# Editing a minibinder against a PemK-like protein

The target is a PemK-like protein from Acidithiobacillus.

Target sequence: MNIERMDPGDVVYGPFPAKVIKDATKMNHYCLVLSVDRDSGLFLAAIGTSNHIDSSPLPTELLVSRQEDIRKAKLKKPTRFDVSEMAWLSADVFVECGNIRFSQKLIYGFFKSCKAAGLLKEEEYD

Starting binder: FVERIFRVMEEAGDFLRRKLREIRAEAVRRGLSPAEVRRRIEQAKREAIAYLRQGLLEIARSL

Predicted structure:
């Protein structure tokens, strides 16, 4: 997609690097856009998965599971976005879906997940 | 609150943009090898992620 149409909070669909995926049998994922560099055509992505959706999400995961939220975000099914798995990716190979900006509850959940991910990263280096 | 979160997200992208401009300019001035340019780009990517995480943690601490 065109990087100029991409904004933080968007939901997009495309390939995520296999090295951060435990099961490399599926290459394309919904991703949450966390930041954008328009000059380079790069965006910061958090990987989404619909696997094991019946399990409680980890503290570092934002769950989008209400049907209204799924529809507005233009997801096909309930999705967990793991904000502990971030990567700068090229927008060229992604397709635009929806966004989570419509919901302050989802934005707050995203923030809490990022806080949890930041604390975990600090502990790993201690 | 929501506005602060999105500001940090945009600032992380601006941070990477500035770093990449600096790397490209230095590469031209000093004739940096492609391997050195790639190394500096990857470091800038990591720093931009850290910038985002730190900014969000600062918002959390101010609550």
């Amino acid at each position: 997609m065109n990087i100029e149409r991409m904004d933080p909070g968007d939901v997009v669909y495309g390939p995520f690097p296999a090295k951060v995926i435990k099961d490399a049998t599926k290459m394309n994922h919904y991703c949450l856009v966390l930041s954008v560099d328009r000059d380079s055509g790069l965006f910061l992505a958090a990987i989404g998965t619909s696997n094991h959706i019946d399990s409680s999400p980890l503290p570092t995961e934002l769950l989008v599971s209400r049907q209204e939220d799924i529809r507005k975000a233009k997801l096909k099914k309930p999705t967990r976005f793991d904000v502990s798995e971030m990567a700068w990716l090229s927008a060229d190979v992604f397709v635009e879906c929806g966004n989570i900006r419509f919901s302050q509850k989802l934005i707050y959940g995203f923030f809490k997940s990022c806080k949890a991910a930041g604390l975990l990263k600090e502990e790993e280096y201690d | 609150f929501v506005e602060r979160i999105f500001r940090v997200m945009e600032e992380a992208g601006d941070f990477l943009r500035r770093k990449l401009r600096e790397i490209r300019a230095e590469a031209v001035r000093r004739g940096l090898s492609p391997a050195e340019v790639r190394r500096r780009i990857e470091q800038a990517k990591r720093e931009a992620i850290a910038y985002l995480r730190q900014g969000l943690l600062e918002i959390a601490r101010s609550l």

All structures and binding effects here are inferred by computation, not measured.

## Step 1

Problem: What is the predicted impact of the binder edits M9F and L52Q on binding strength?

Solution: Predicted strength falls sharply, so the starting binder remains the working design. M9, in helix 1, lies against target P8, L34 and F110, and its backbone hydrogen-bonds to target S35. L52, in helix 2, rests on target M86. The variant cannot be placed reliably. A rigid ring may fit poorly where methionine can bend, and glutamine brings polarity to a greasy contact.

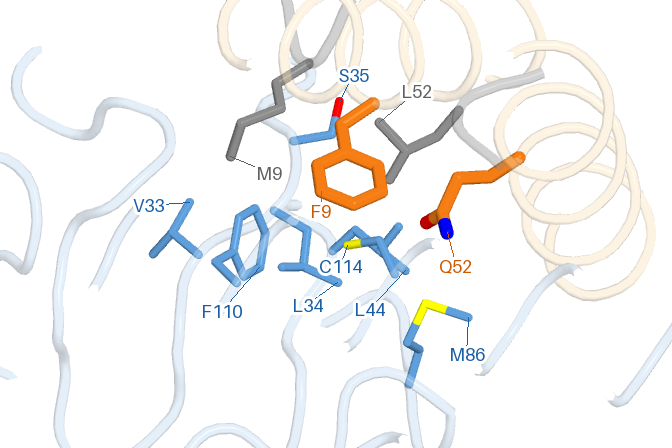
M9F and L52Q near target L34, M86 and F110, with old side chains gray, new ones orange and target residues blue. Each close-up shows one of several predicted models, with close polar atoms joined by dashes; a bond that most other predictions lack is treated as absent in the text.

## Step 2

Problem: Are F1W, G13S and R21N likely to make the binder stickier?

Solution: No, likely much less sticky, and they are dropped. The binder's N-terminal F1 touches target Y108 and F111. In helix 1, G13 hydrogen-bonds through its backbone to target S35, and R21 forms a salt bridge with target D39. No dependable complex emerges. Serine may crowd the close approach that glycine allows, while asparagine gives up the positive charge.

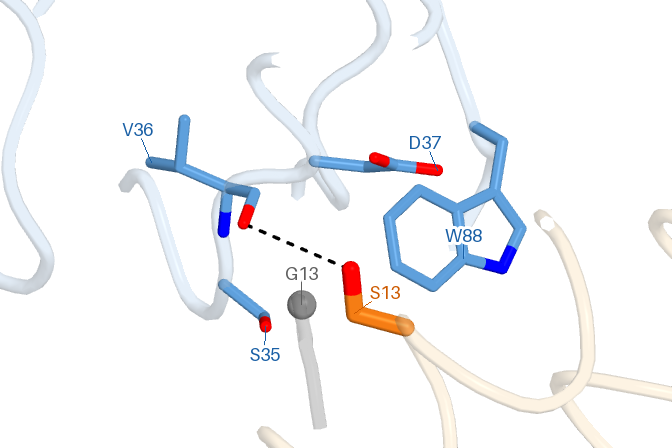
G13S beside target S35, V36, D37 and W88.

## Step 3

Problem: Are A12N, L20Y and I49V expected to enhance or reduce affinity?

Solution: They are expected to reduce it greatly, and are discarded. In helix 1, N12 gains a hydrogen bond to target S35 and Y20 settles against target S40, where the old residues only grazed. In helix 2, however, I49 reaches target L44, M86 and W88, whereas V49 keeps only L44. Binder R53 also loses its hydrogen bond to the backbone of target V83. These losses may outweigh the gains.

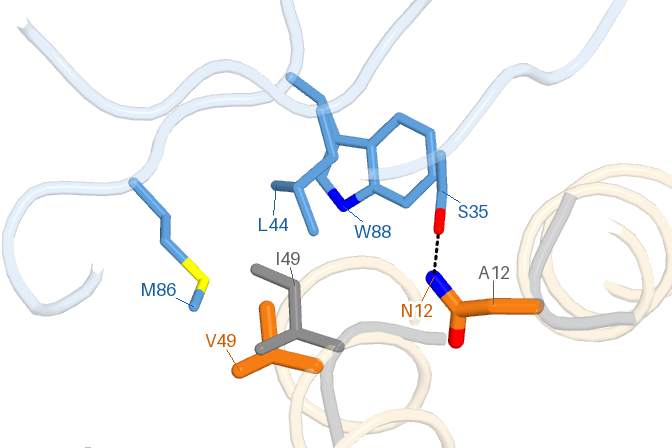
I49V and A12N with target S35, L44, M86 and W88.

## Step 4

Problem: Do F6V, L20F and L56N compromise predicted recognition of the target?

Solution: Yes, severely, so the working design stands. F6, in helix 1, contacts target P8, R101 and I107, while L20 only brushes the target. L56, in helix 2, meets target F111 and C114. The variant's binding mode is unresolved, but polar asparagine on that hydrophobic surface is a plausible cost.

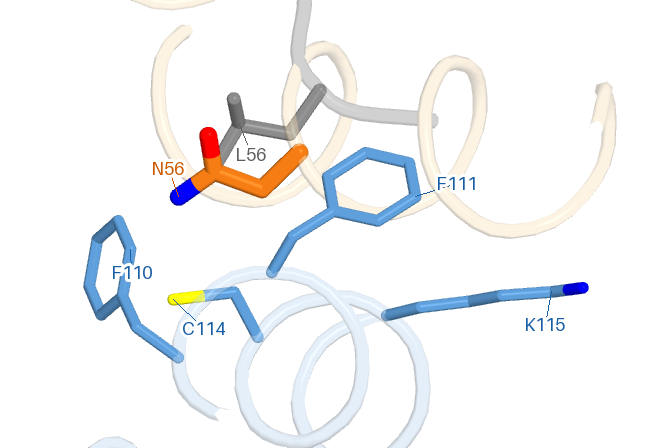
L56N, overlaid on the earlier design's pose, near target F110, F111, C114 and K115.

## Step 5

Problem: Would you expect F1M, V2A and F6L to help the binder engage the target?

Solution: Yes, they are predicted to help, and this becomes the working design. At the binder's N-terminal end, M1 keeps target Y108 but lets go of F111, A2 keeps target Q104 and I107, and L6 keeps target R101 and I107 but releases P8. Binder E10 now touches P8 and forms a salt bridge with target R38, though it also nears the like-charged target D7. Binder I49 and R53 lose target M86. Smaller side chains may let helix 1 seat better, but no single edit can be credited.

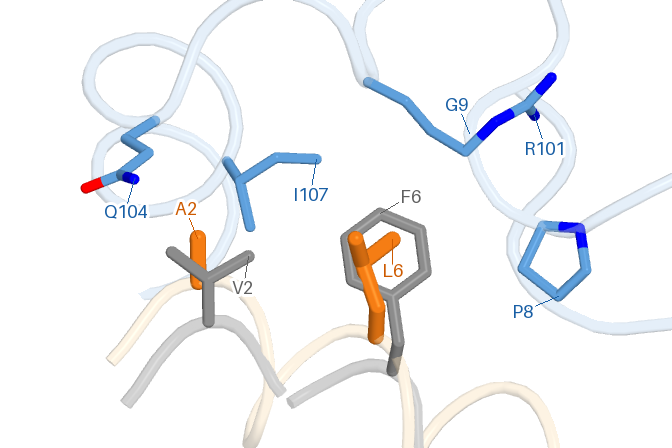
F6L and V2A with target P8, R101, Q104 and I107.

## Step 6

Problem: What is your call on R17Y, R21H and L57H: keep, cut or indifferent?

Solution: Cut; predicted binding is far worse. The two helix 1 arginines face an acidic patch, target D37 and D39. Y17 retains only D39, and H21 loses its salt bridge to that residue. In helix 2, H57 gives up leucine's contact with target L120. Mostly uncharged rings seem poor replacements for long, positive side chains beside aspartates.

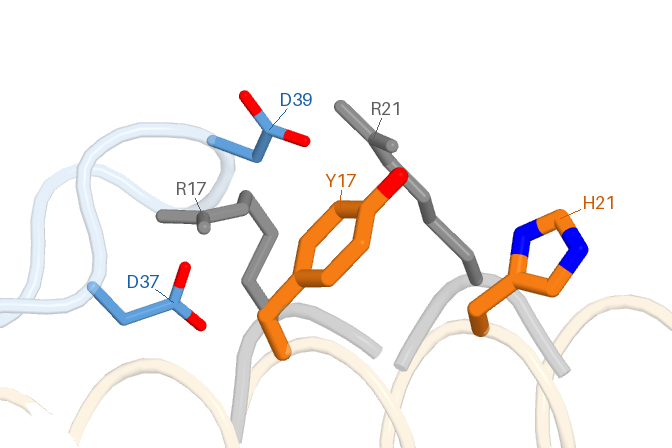
R17Y and R21H facing target D37 and D39.

## Step 7

Problem: How do I5V, R21Q and A35E affect predicted binding strength?

Solution: It decreases steeply, and the edits are set aside. In helix 1, V5 touches the same target residues as isoleucine: I107, F110 and F111. Q21 trades the salt bridge with target D39 for a hydrogen bond, and binder position 35, in helix 2, stays off the interface. Binder E10 also loses target R38. Weaker charge pairing may explain the drop.

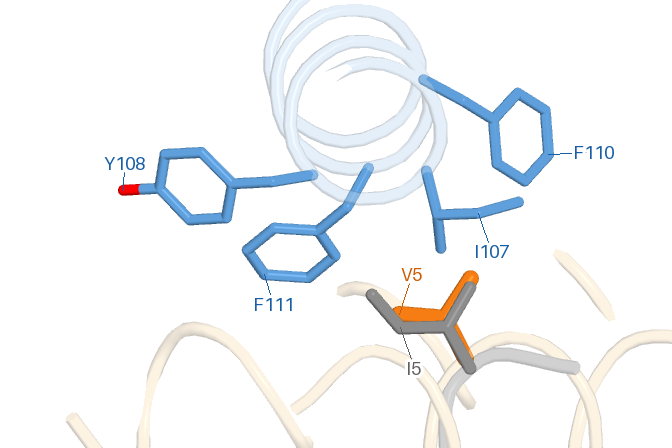
I5V against target I107, Y108, F110 and F111.

## Step 8

Problem: Are L16F and Q54R likely to make the binder stickier?

Solution: Yes, likely stickier, and both enter the working design. In helix 1, F16 keeps leucine's contacts with target D37 and W88 and adds target L42. In helix 2, Q54 skims target E122, whereas R54 has no lasting partner. The broader ring is the likelier contributor, although it is not tested alone. The gain comes despite binder G13 losing its hydrogen bond and binder I49 losing target W88.

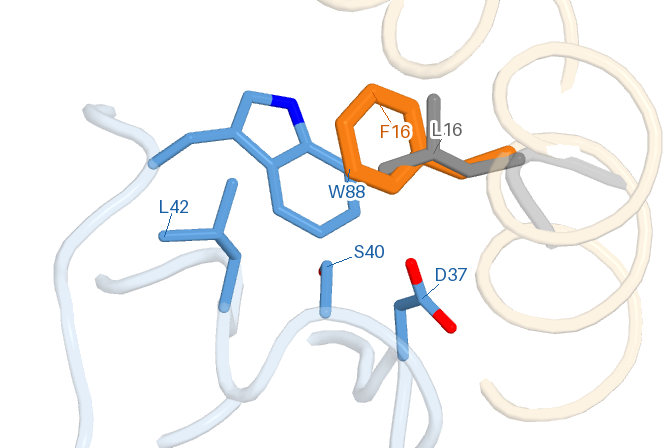
L16F among target D37, S40, L42 and W88.

## Step 9

Problem: Should A12L, L20E, K45R and R54E enhance or reduce affinity?

Solution: A large reduction is expected, so none is kept. Binder A12 and L20 lightly touch the target near S35 and D37 respectively. K45, in helix 2, lies against target W88 and forms a backbone hydrogen bond with it, while binder R54 is free. The variant finds no convincing position. Leucine may crowd S35, and E20 may be repelled by D37.

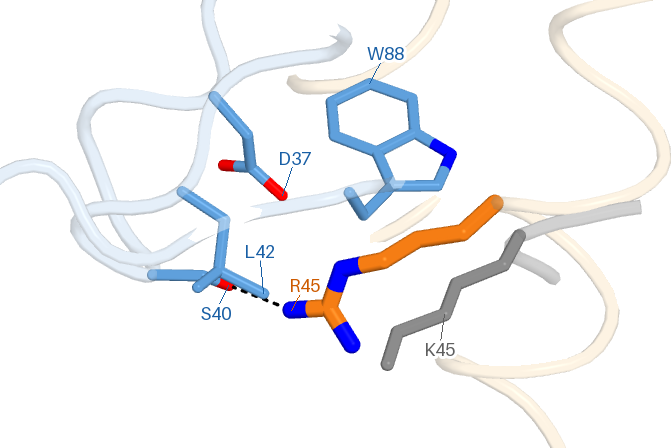
K45R near target D37, S40, L42 and W88.

## Step 10

Problem: Do E10D, G13M, A50I and L57A compromise predicted recognition?

Solution: Yes, heavily, and they are rejected. The modelled complex is too uncertain to read. In helix 1, aspartate shortens the side chain that reaches target R38, and methionine adds bulk where G13 skirts target S35, V36 and D37. In helix 2, A50 has no regular partner, but L57A trims a side chain touching target L120 and E122. Crowding and lost reach could both matter.

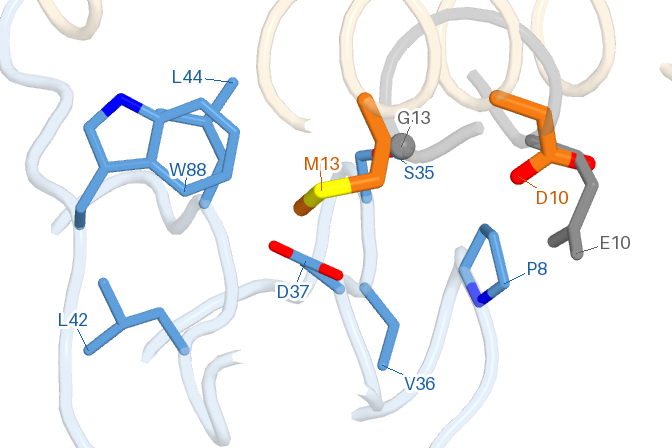
G13M and E10D near target P8, S35, V36, D37 and W88.

## Step 11

Problem: Would you expect E10L, E26D, A48G and R53T to help engagement?

Solution: Yes, they should help, by prediction, and all four join the working design. In helix 1, L10 keeps target P8, shedding both the salt bridge to target R38 and the like-charge encounter with target D7. Binder D26 is away from the interface. In helix 2, G48 loosens its contact with target W88, and T53 still touches target L119. Binder G13 regains its hydrogen bond to target S35, while binder I5 and L52 gain target Y108 and L34 respectively. Relieving repulsion may be worth more than this salt bridge, though the edits are not separated.

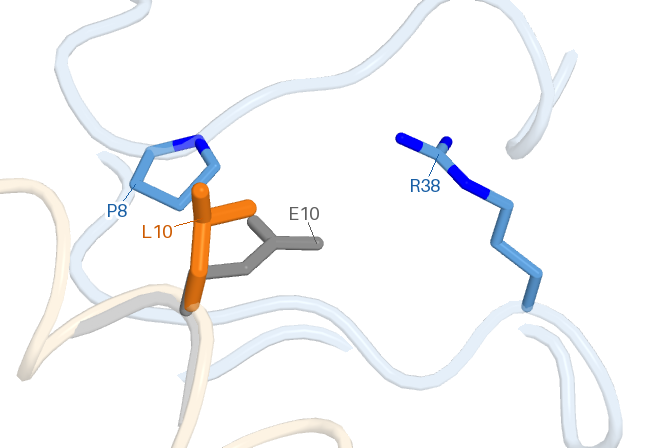
E10L beside target P8 and R38.

## Step 12

Problem: Keep, cut or indifferent on F16I, L52A and I59V?

Solution: Cut; modelled binding worsens greatly. Binder I16 loses target L42. In helix 2, A52 loses target L34 and M86, and V59 no longer holds target F111. The binder shifts, and its N-terminal residues leave target Q104, I107 and Y108. All three side chains shrink, probably leaving the hydrophobic interface underfilled.

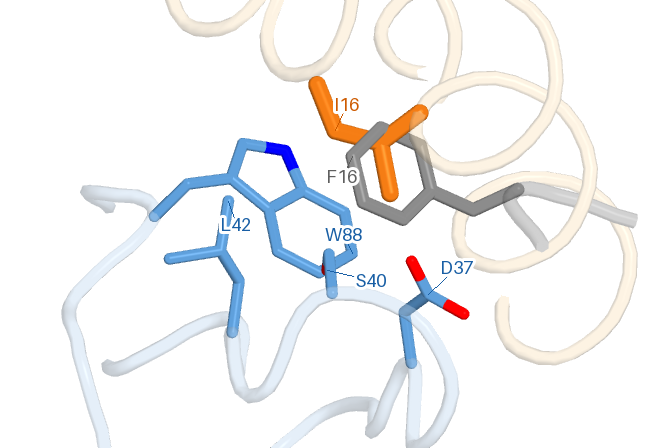
F16I among target D37, S40, L42 and W88.

## Step 13

Problem: What do K45W and L57N do to predicted binding strength?

Solution: They lower it substantially, and the working design is unchanged. In helix 2, K45 lies along target W88, and L57 meets target L120 and K121. No trustworthy arrangement is found. Tryptophan may be too bulky to replace a slender lysine, and asparagine offers less nonpolar surface than leucine.

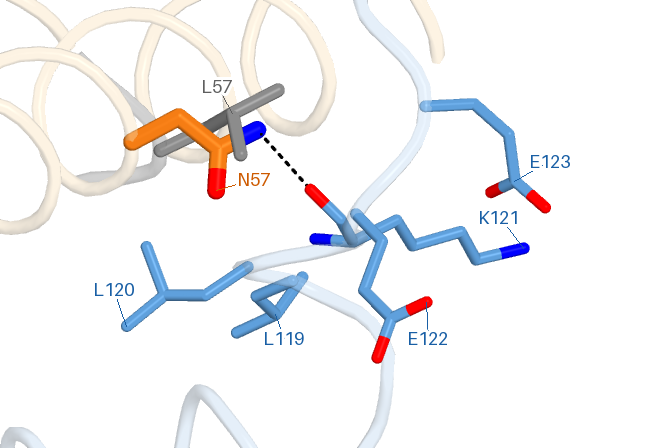
L57N near target L119, L120, K121 and E122.

## Step 14

Problem: Are A2T and I49H likely to make the binder stickier?

Solution: No, likely far less sticky, so both are dropped. At the start of helix 1, T2 keeps target I107 but loses Q104. In helix 2, H49 keeps target M86 but loses L44 and W88. Binder I5, L6 and T53 also shed contacts. As with valine earlier, the replacement at 49 seems unable to span the patch that isoleucine covers.

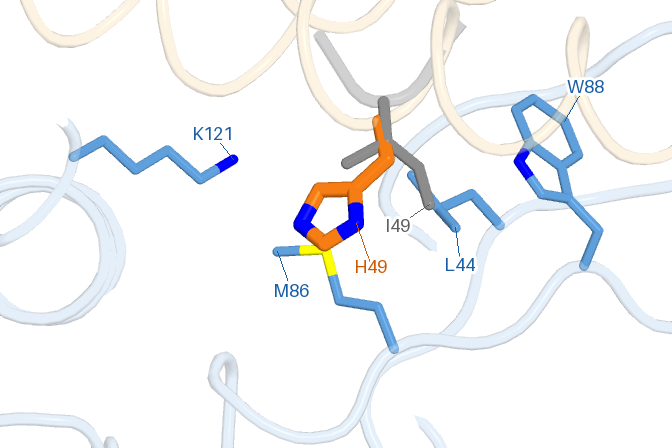
I49H with target L44, M86, W88 and K121.

## Step 15

Problem: Are M9S, A12N and I49F expected to enhance or reduce affinity?

Solution: They are expected to reduce it drastically, and are not carried forward. The binder's placement is uncertain. Serine removes most of the side chain that M9 lays against target P8, L34 and F110, while N12 adds bulk beside target S35. F49 stays hydrophobic, but a flat ring may not match the surface of target L44, M86 and W88.

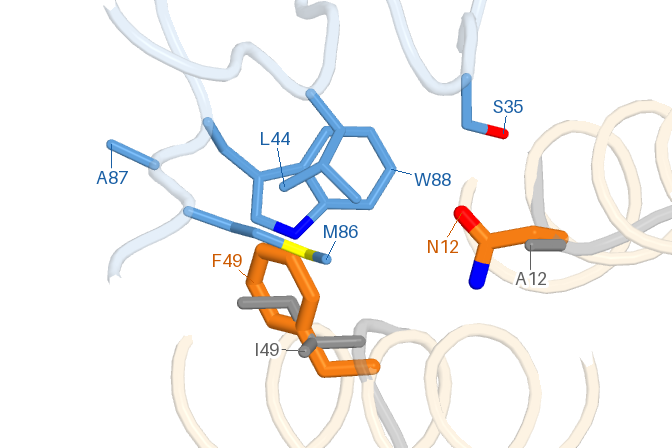
I49F and A12N, overlaid on the earlier design's pose, near target S35, L44, M86 and W88.

## Step 16

Problem: Do L10N, L56F and I59E compromise predicted recognition?

Solution: Yes, badly, and the working design stays. Binder L10 rests on target P8. In helix 2, L56 nestles among target F110, F111, C114 and L120, with I59 also against F111. The variant has no credible docked position. Phenylalanine may overfill the site at 56, while the other edits make nonpolar contacts polar or charged.

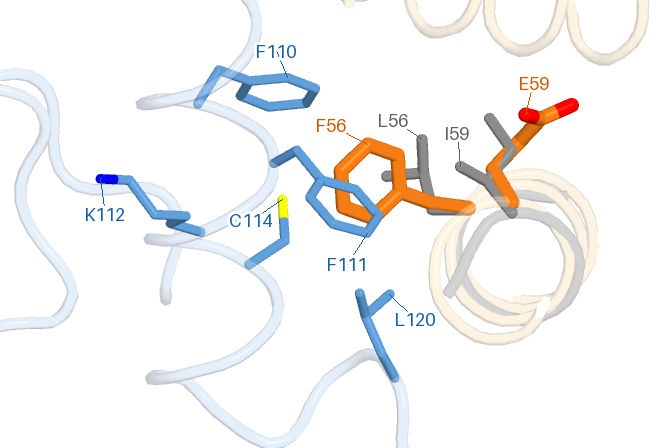
L56F and I59E, overlaid on the earlier design's pose, near target F110, F111, C114 and L120.

## Step 17

Problem: Would you expect L57M and A60P to help engagement?

Solution: No, they are predicted to hinder it strongly, and are discarded. Late in helix 2, L57 touches target L120 and K121, and A60 touches target F111. The complex cannot be modelled with confidence. Methionine is a mild change, so proline is the stronger suspect: it lacks a backbone NH and may distort the helix.

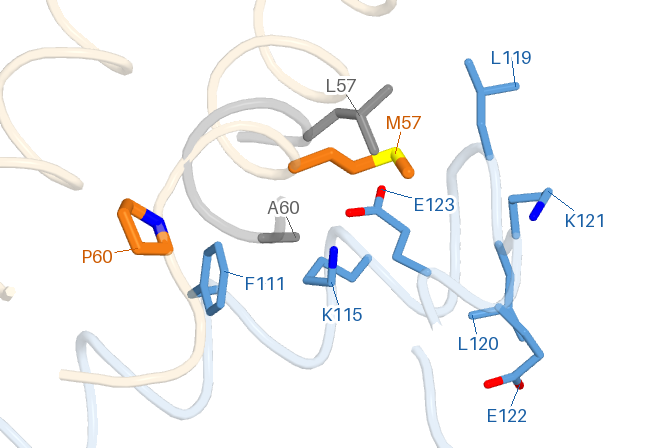
L57M and A60P near target F111, K115, L120 and K121.

## Step 18

Problem: Keep, cut or indifferent on I5F, L6F, R21L and L52I?

Solution: Cut; predicted binding is much worse. In helix 1, F5 gains target C114 but loses I107 and Y108, and F6 adds target P8 and F110. Meanwhile binder A2 loses target Q104 and I107, and binder M9 loses F110, suggesting that the rings displace their neighbors. Binder L21 cannot pair with target D39, and I52, in helix 2, leaves target L34 and M86.

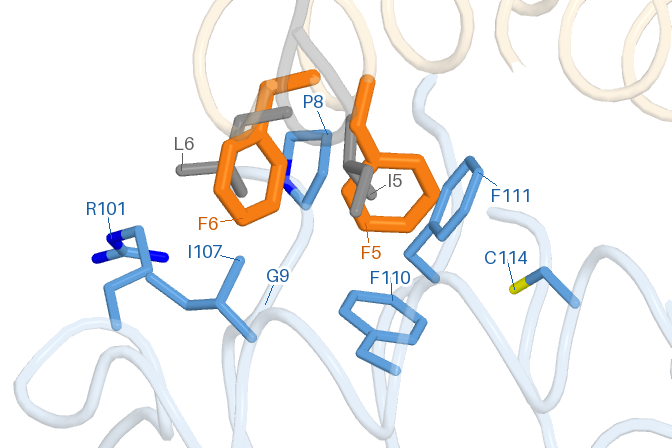
I5F and L6F with target P8, R101, I107, F110, F111 and C114.

## Step 19

Problem: What is the predicted impact of M9K, L10W, I59V and L63Q?

Solution: Predicted binding strength drops markedly, and none is adopted. The variant's position is unresolved. Binder K9 would bring a charge to hydrophobic target L34 and F110, and W10 adds bulk beside target P8. At the C-terminal end, V59 shortens a contact with target F111, which binder L63 only brushes. Burying the lysine is a plausible penalty.

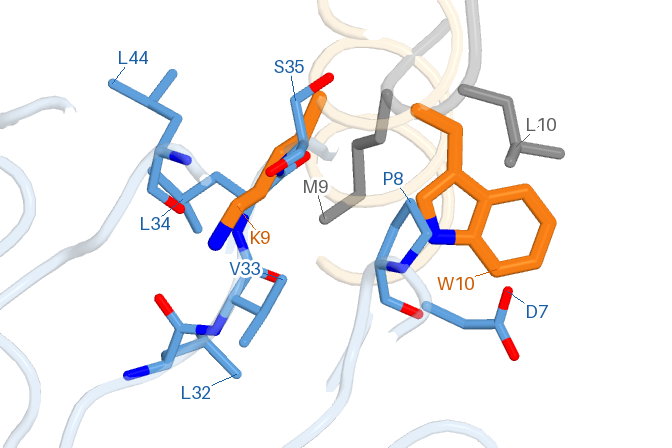
M9K and L10W, overlaid on the earlier design's pose, near target D7, P8, L34 and S35.

## What the predictions favor

The best design is the one from step 11, carrying F1M, V2A, F6L, E10L, L16F, E26D, A48G, R53T and Q54R. It has a confidently modelled interface and is predicted to bind far better than the start.

Final binder: MAERILRVMLEAGDFFRRKLREIRADAVRRGLSPAEVRRRIEQAKREGIAYLTRGLLEIARSL

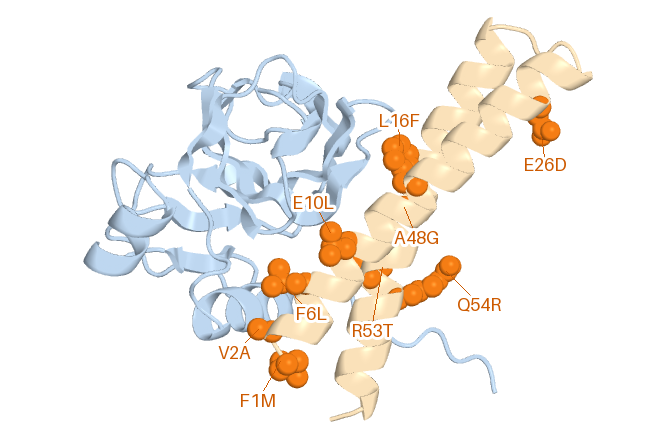
The final complex, with the target pale blue, the binder pale orange and side chains that differ from the start as orange spheres.

Every step combines edits, so preferences at single positions are inferences. The predictions favor closely fitted hydrophobic side chains on both helices. Binder I5, L56 and I59 cover the target helix around F110 and F111, with modestly sized A2 and L6 beside target I107. Flexible binder M9 meets target P8, L34 and F110, and uncharged L10 sits on P8. Aromatic binder F16, together with K45, I49 and L52, covers target L34, L42, L44, M86 and W88. Binder L57 holds target L120.

They also favor small residues at binder positions 12 and 13, where the backbone approaches target S35, and arginines at 17 and 21 facing target D37 and D39. They argue against making the hydrophobic contacts polar, shrinking binder positions 16, 49 or 52, putting rings at 5, 9, 49 or 56, removing the charge at 21, and placing proline in helix 2.